Scientist: The target is a bacterial restriction system protein with an Mrr-like N-terminal domain.

Target sequence: METKKINEEIQNYVLKIINDQFMYSEEIVDKCLEFFGDRISTPNPKLTIKNQIKILSDEKLVAYYHGYKITAKGKAQI

Starting nanobody, numbered sequentially: QVQLVESGGALVQPGGSLRLSCAASGFTFRNAIVRWYRQAPGKEREWVAAIFTSLDVITYEDSVKGRFTISRDDARNTVYLQMNSLKPEDTAVYYCAAKKASDGRNGYYSKEPFHWGQGTQVTVSS

Structure prediction before any mutation:
């Protein structure tokens, strides 16, 4: 429950912070760590965040163009 | 010097409401990460809510979602936590914590520690 919820929150946060701008994965990770802090209680918080970015990309909610940007499909989910 | 001061804590009956304030000096909430925490006697401090102010992205801990609302007043440099439908389990000292949000890749500010207020006591009791 908690792991699934925090993962969904990370995904939503990523979509919102890149809504109007491109962002490289390392900056996305840093902003997520900054916002969520110890709420990401997994052994490797950076990996947890990177996995959420990959899920968003696999679901075509974001795309990579010299950094990640939100797609029209992703905008519809925020 | 950065200072955060919480206020608005009080004794209230179950079902009541309170609004907590977190006022800042030496620091602006325009581009910040602000978190509310609480700590009940004998328990570990727990996260309650957070806001990234420049984008107004807000999240809440599950047990307070729908009852608590973050807002802010930039003119007063203050962040609020509106607490409705209060329950005895909400009894705690409430803290705000804040830092300036990072401004880019390898951002210098990403290593800045959070500043903390002293806390304000909320007691929900019949």
């Amino acid at each position: 429950m908690e792991t699934k919820k925090i993962n969904e929150e990370i995904q939503n946060y990523v979509l919102k912070i890149i809504n109007d701008q491109f962002m490289y994965s390392e900056e996305i990770v840093d902003k997520c760590l900054e916002f969520f802090g110890d709420r990401i209680s997994t052994p490797n918080p950076k990996l947890t965040i990177k996995n959420q970015i990959k899920i968003l990309s696999d679901e075509k909610l974001v795309a990579y163009y010299h950094g990640y940007k939100i797609t029209a499909k992703g905008k519809a989910q925020i | 010097q950065v200072q955060l001061v919480e206020s608005g804590g009080a004794l209230v009956q179950p079902g009541g409401s309170l609004r907590l304030s977190c006022a800042a000096s030496g620091f602006t909430f325009r581009n910040a990460i602000v978190r509310w925490y609480r700590q009940a006697p004998g328990k570990e401090r727990e996260w309650v809510a957070a806001i990234f102010t420049s984008l107004d992205v807000i999240t809440y801990e599950d047990s307070v979602k729908g009852r608590f609302t973050i807002s802010r007043d930039d003119a007063r440099n203050t962040v609020y936590l509106q607490m409705n439908s209060l329950k005895p389990e909400d009894t705690a000292v409430y803290y705000c914590a804040a830092k300036k949000a990072s401004d880019g890749r390898n951002g210098y500010y990403s290593k800045e520690p959070f500043h903390w207020g002293q806390g304000t006591q909320v007691t929900v009791s019949s």

All structures and binding effects here are computed predictions, not laboratory measurements.

The first variant combines I33→Y in CDR1 with D103→Q in CDR3. Nanobody I33 rests against target E34 and F35, while D103 grazes target K31. Does predicted affinity go up or down?

Colleague: Down, in the prediction, and no reliable pose emerges. Tyrosine may be too bulky there, though either mutation could be responsible.

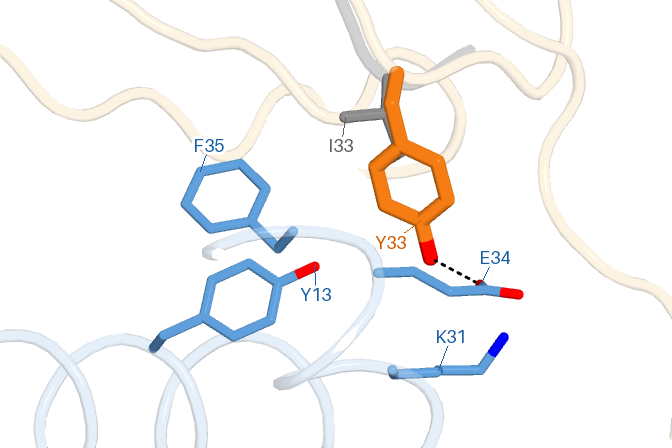
I33→Y near target E34 and F35, with the old side chain gray, the new one orange and target residues blue. In every panel, a dashed line is a polar contact in that particular model; the text follows the consensus of the predictions, so the two can differ.

Scientist: Are V57→I and S110→A expected to strengthen binding? V57 in CDR2 meets target Y13 and K16; S110 in CDR3 brushes target E34.

Colleague: Yes, the predicted gain is large, making this the current lead. I57 keeps the same partners and A110 has no steady one, so the contacts don't explain it.

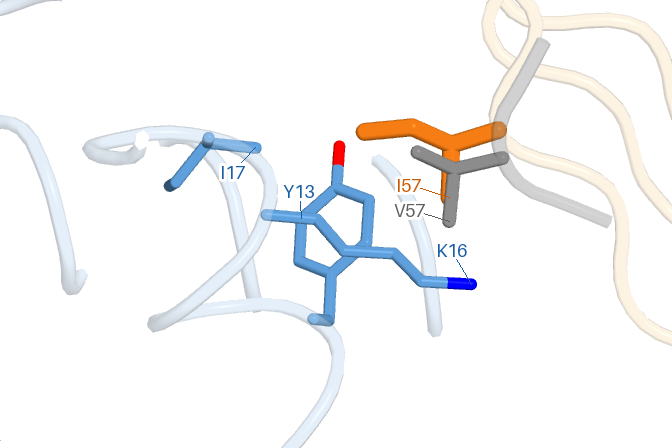
V57→I beside target Y13, K16 and I17.

Scientist: Can I33→T, A50→L, I51→L and S102→K be regarded as beneficial? I33, A50 and, marginally, I51 touch target F35; S102 hydrogen-bonds to target K31 and E34.

Colleague: No, they are predicted to be very detrimental, with no dependable pose. Larger side chains at 50 and 102 may crowd the interface.

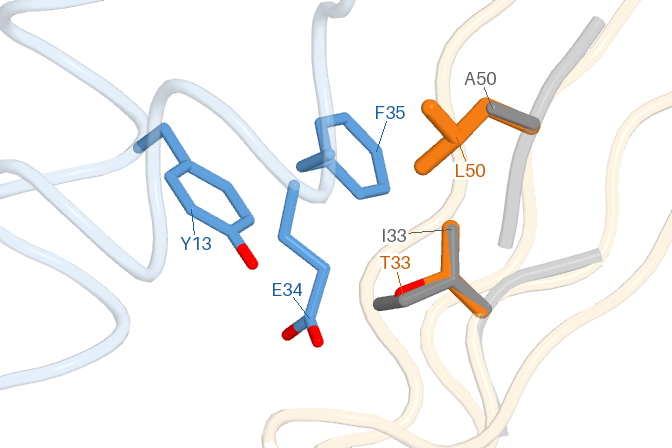
I33→T and A50→L, overlaid on the earlier pose, near target Y13, E34 and F35.

Scientist: Characterise the outcome of K100→P, D103→I, G107→T and Y108→K in CDR3. In the current lead, only K100 touches the target, faintly, at E34.

Colleague: Improved predicted binding, so all four carry forward. T107 lies against target E27, D30 and K31, and nanobody S102 and G104 gain hydrogen bonds to K31. Threonine plausibly supplies surface that glycine lacks, and proline may stiffen the loop, but neither is isolated.

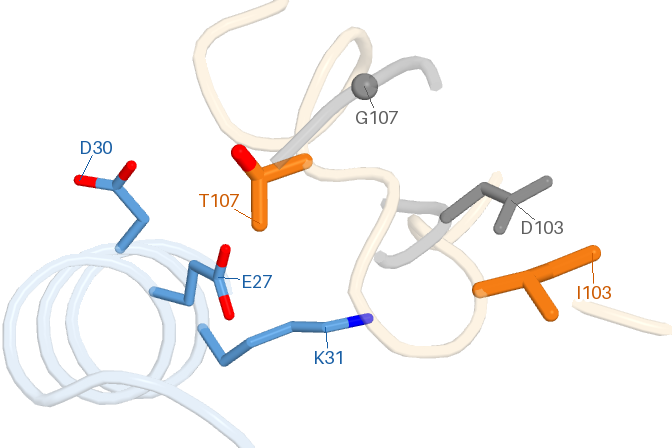
G107→T and D103→I near target E27, D30 and K31, with the old binder overlaid on the new pose.

Scientist: Which way do R35→T, S102→N, R105→N and Y109→L push computed affinity? R35 hydrogen-bonds to the target backbone at E34 and F35, and R105 spans target F22, M23, Y24 and E27. S102 bonds to target K31 and E34; Y109 skims the latter.

Colleague: Sharply down, as modelled, without a credible pose. The shorter replacements probably cannot match the arginines' reach.

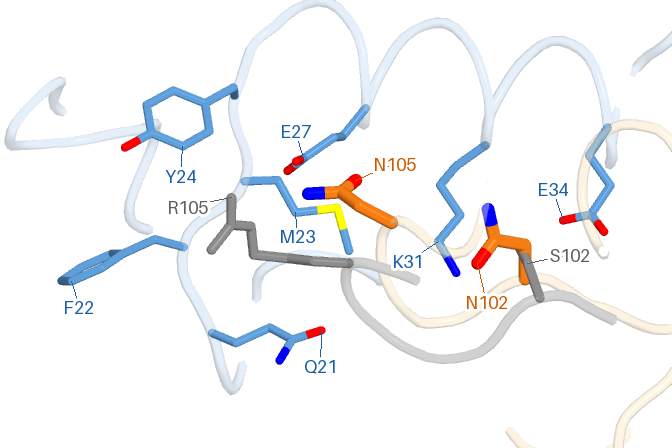
R105→N and S102→N, overlaid on the earlier pose, near target Y24, E27, K31 and E34.

Scientist: Are K99→R and I103→D likely to help? K99 forms a salt bridge with target E34, and I103 just reaches target K31.

Colleague: No, predicted binding is much weaker. R99 keeps the bridge but loses the packing, and nanobody S102 loses a hydrogen bond to target K31. Preserving the charge at 99 may not preserve the fit, though D103 could also contribute.

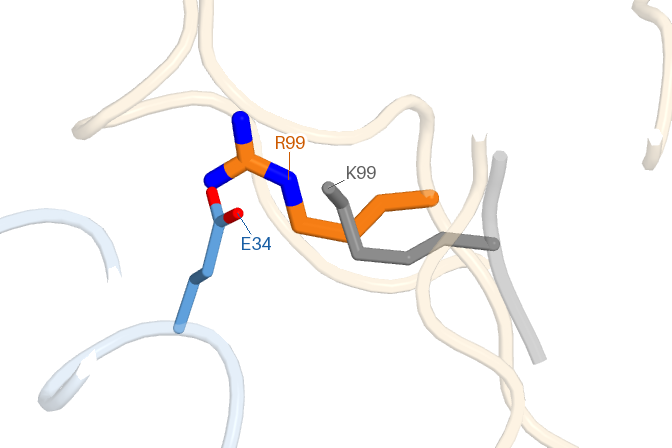
K99→R beside target E34.

Scientist: Would I33→N, P100→R, R105→N and T107→R benefit engagement? I33 and, lightly, P100 touch target E34, while R105 and T107 both meet target E27.

Colleague: No, the computed loss is large, and the pose is uncertain. Removing I33's hydrophobic surface and R105's salt bridge could undermine two separate patches.

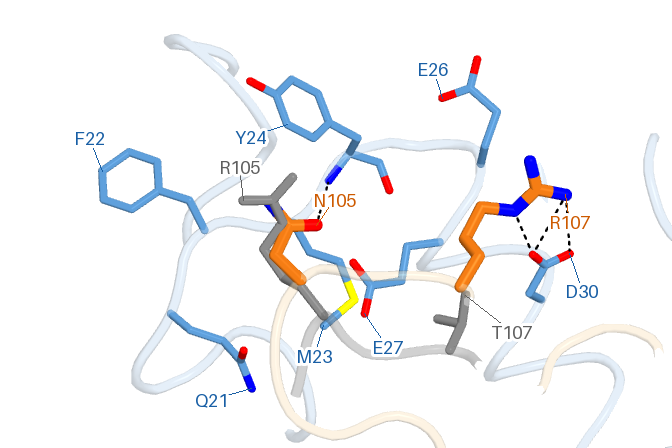
R105→N and T107→R near target F22, Y24, E27 and D30.

Scientist: How would you characterise R35→M with F52→M? R35 bonds to the target backbone, and F52 in CDR2 sits against target Y13 and F35.

Colleague: Greatly impaired binding is predicted. M35 only grazes target F35 and R39, M52 loses target Y13, and nanobody K99 loses its salt bridge. Methionine's side chain cannot donate arginine's hydrogen bonds, which probably matters.

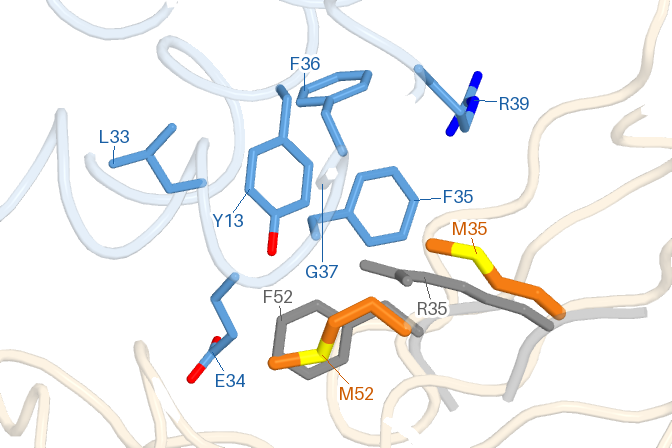
R35→M and F52→M near target Y13, E34, F35 and R39.

Scientist: Do I33→N, T59→E, A101→Y and G104→Y push predicted affinity up or down? I33 and T59 touch target F35, and A101 brushes target E34. T59 also hydrogen-bonds to target E9, and G104's backbone to target K31.

Colleague: Predicted affinity falls steeply, and there is no trustworthy pose. Glutamate beside target E9 may be repelled, one of several possible causes.

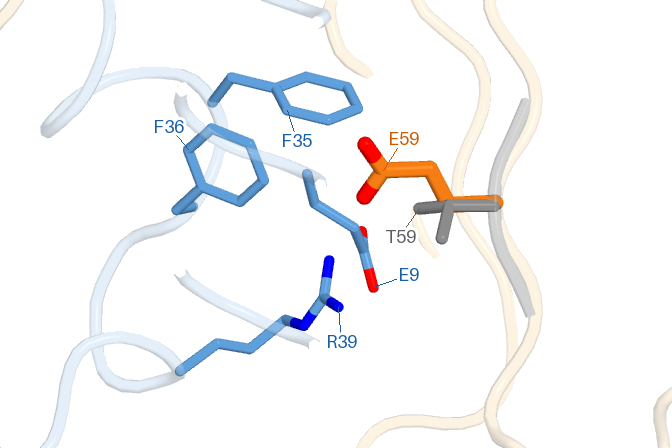
T59→E, overlaid on the earlier pose, near target E9, F35 and R39.

Scientist: Are F52→H and I57→V expected to strengthen binding? F52 contacts target Y13 and F35; I57 contacts target Y13 and K16.

Colleague: Yes, that is the prediction, and this becomes the current lead. H52 keeps both aromatic partners, the restored V57 adds target F35, and nanobody L55 meets target Y13. The smaller side chains may let CDR2 settle closer.

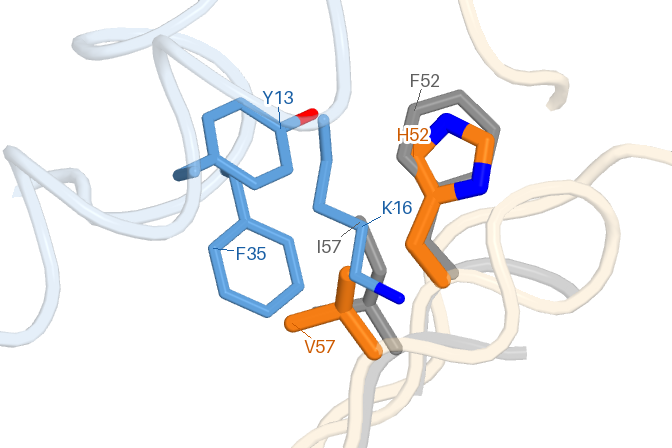
I57→V and F52→H beside target Y13, K16 and F35.

Scientist: Can T59→S and S102→D count as beneficial? T59 bonds to target E9, and S102 to target K31 and E34.

Colleague: No, they are modelled as highly detrimental. S59 retains its contacts, but D102 keeps only a backbone bond to target K31. Aspartate presumably suits the acidic target E34 less than a hydroxyl does.

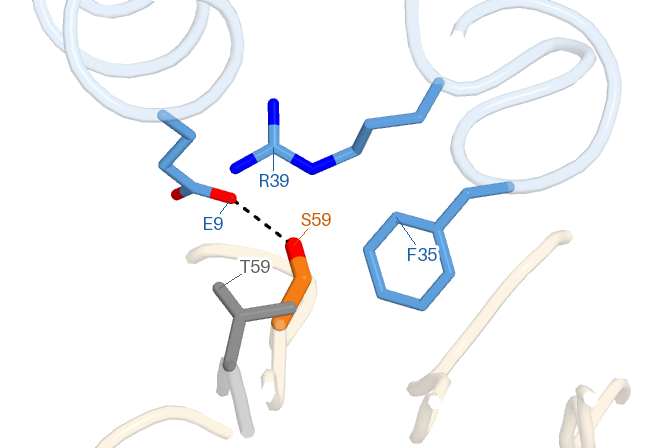
T59→S near target E9, F35 and R39.

Scientist: Characterise L55→V with G104→Q. L55 leans on target Y13, and G104's backbone bonds to target K31.

Colleague: Much poorer predicted binding. V55 shifts to target I17, and Q104 reaches target F22 and E27. Nanobody R105 loses its salt bridge and aromatic partners, suggesting that glutamine displaces it.

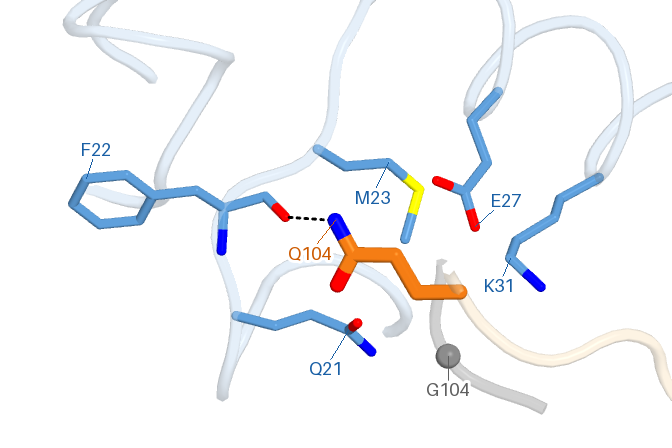
G104→Q near target F22, E27 and K31.

Scientist: Where do T59→E, S102→R, G104→D and A110→N take modelled affinity? T59 bonds to target E9, S102 and G104 bond to target K31, and A110 now rests on target D30 and E34.

Colleague: Far down, by prediction, with no convincing pose. Repulsion from target E9 and crowding around CDR3 are both plausible.

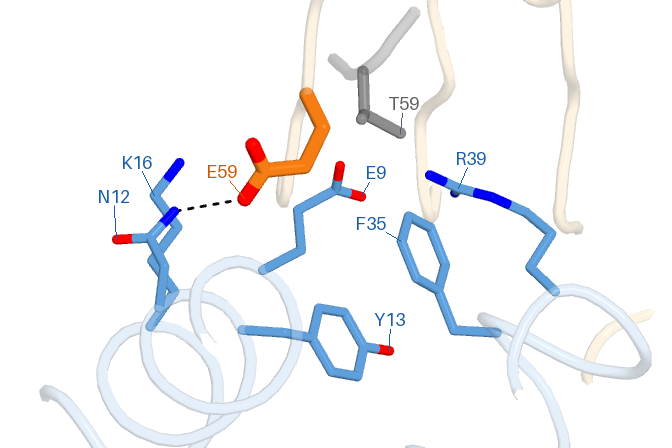
T59→E near target E9, Y13, F35 and R39.

Scientist: Might R35→K, S102→R, R105→Q and Y109→G strengthen predicted binding? R35 and S102 bond to target E34, Y109 skims it, and R105 pairs with target E27.

Colleague: No, expected binding is far weaker. K35 bonds only to target F35's backbone, R102 keeps only its backbone bond to target K31, and Q105 scarcely reaches target E27. The thinner polar network probably contributes to the predicted loss.

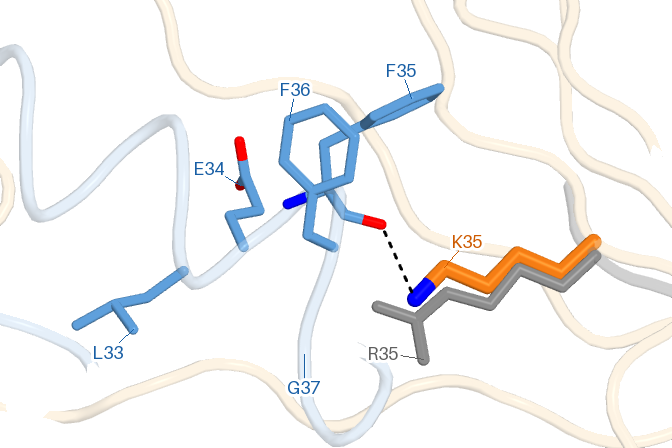
R35→K near target E34, F35 and G37.

Scientist: Are I103→K and T107→G beneficial? I103 grazes target K31, while T107 covers target E27, D30 and K31.

Colleague: No, they are detrimental in the prediction. K103 still grazes target K31, but G107 has no stable contact, and nanobody G104 loses its hydrogen bond. This supports a packing role for threonine, although lysine near lysine could also hurt.

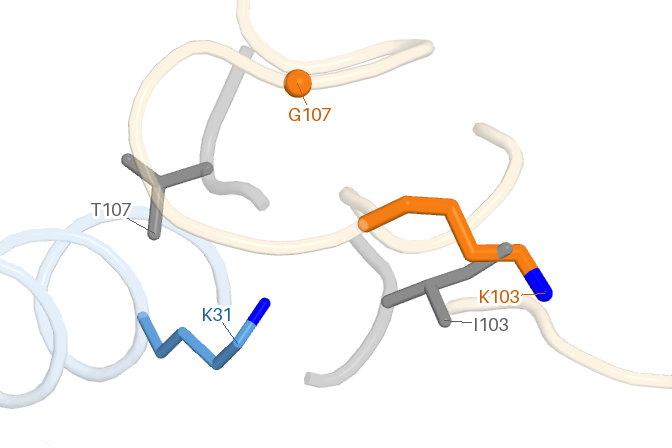
T107→G and I103→K near target K31, with the old binder overlaid on the new pose.

Scientist: Describe the outcome of H52→L, P100→R, I103→T and K108→R. H52 meets target Y13 and F35; the others make little or no contact.

Colleague: Severely impaired binding, as computed. L52 keeps both partners, but nanobody L55 loses target Y13 and V57 loses target F35. A flat ring may organise this patch better, though losing proline could matter too.

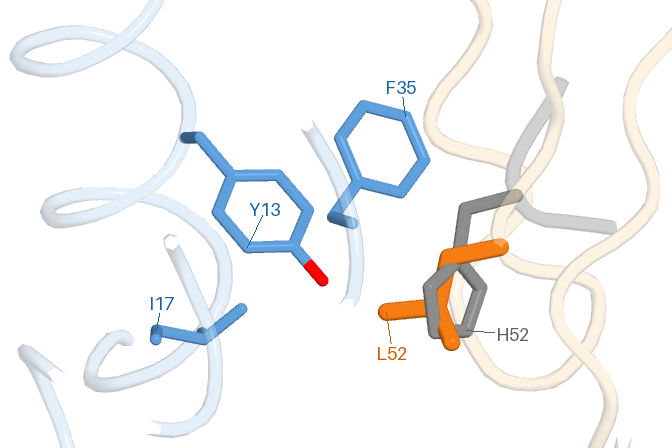
H52→L beside target Y13, I17 and F35.

Scientist: Do S102→Q and A110→D move predicted affinity up or down? S102 bonds to target K31 and E34; A110 touches target D30 and E34.

Colleague: A long way down, in the model. Q102 loses the hydrogen bonds, and D110 puts negative charge beside target E34, probably causing repulsion.

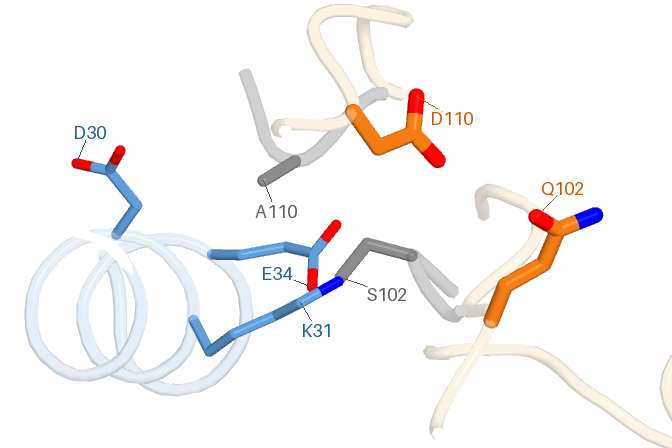
S102→Q and A110→D near target D30, K31 and E34.

Scientist: Are I103→K, N106→Y, A110→S and E112→G expected to tighten binding? I103 brushes target K31, A110 meets target D30 and E34, and the others lack steady partners.

Colleague: No, predicted binding weakens greatly. S110 loses alanine's contacts, and nanobody R105 no longer lies against target F22, Y24 and E27. The loop may be changing shape.

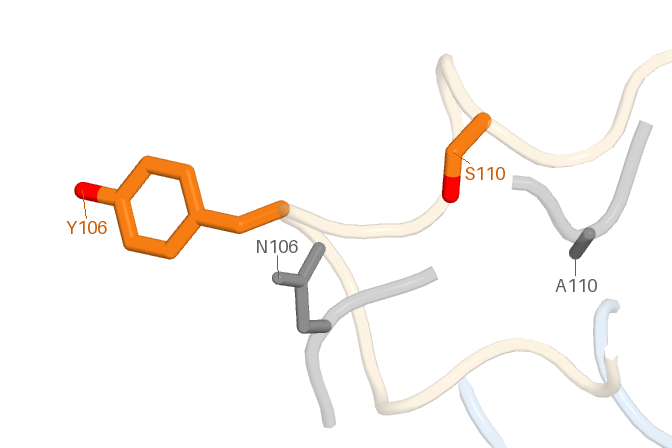
A110→S and N106→Y, with the old binder overlaid on the new pose and no target residue close enough to draw.

Scientist: Which design is best overall?

Colleague: The one carrying F52→H, K100→P, D103→I, G107→T, Y108→K and S110→A. It is predicted to bind far better than the start, with a confidently modelled interface.

Its sequence: QVQLVESGGALVQPGGSLRLSCAASGFTFRNAIVRWYRQAPGKEREWVAAIHTSLDVITYEDSVKGRFTISRDDARNTVYLQMNSLKPEDTAVYYCAAKPASIGRNTKYAKEPFHWGQGTQVTVSS

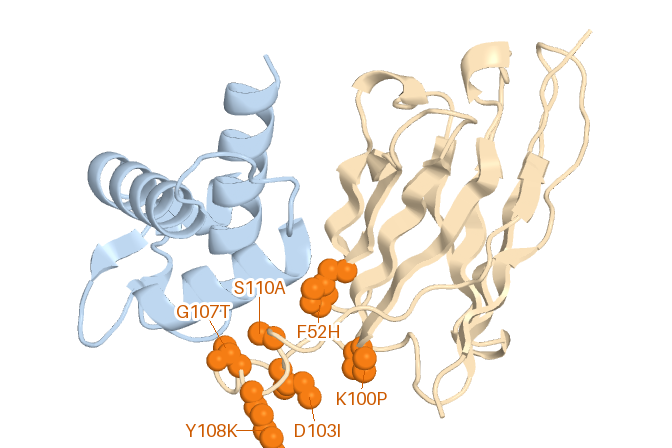
The final complex, with the target pale blue, the binder pale orange and side chains differing from the start as orange spheres.

Scientist: What does this target want from a binder?

Colleague: The predictions favor snug packing around target Y13 and F35, from hydrophobic I33, A50, L55 and V57 plus a ring at 52. Around target K31 and E34, they favor nanobody R35 for backbone hydrogen bonds, K99 for a salt bridge, serine's small hydroxyl at 102 and glycine at 104. Nanobody R105 supplies reach and charge toward target Y24 and E27, compact T107 and A110 cover target D30, and T59 offers a hydroxyl to target E9.

They disfavor acidic side chains facing target E9 or E34, bulk at nanobody 102 or 104, and shorter replacements for R35 or R105. Because every variant combines mutations, each single-position preference remains an inference.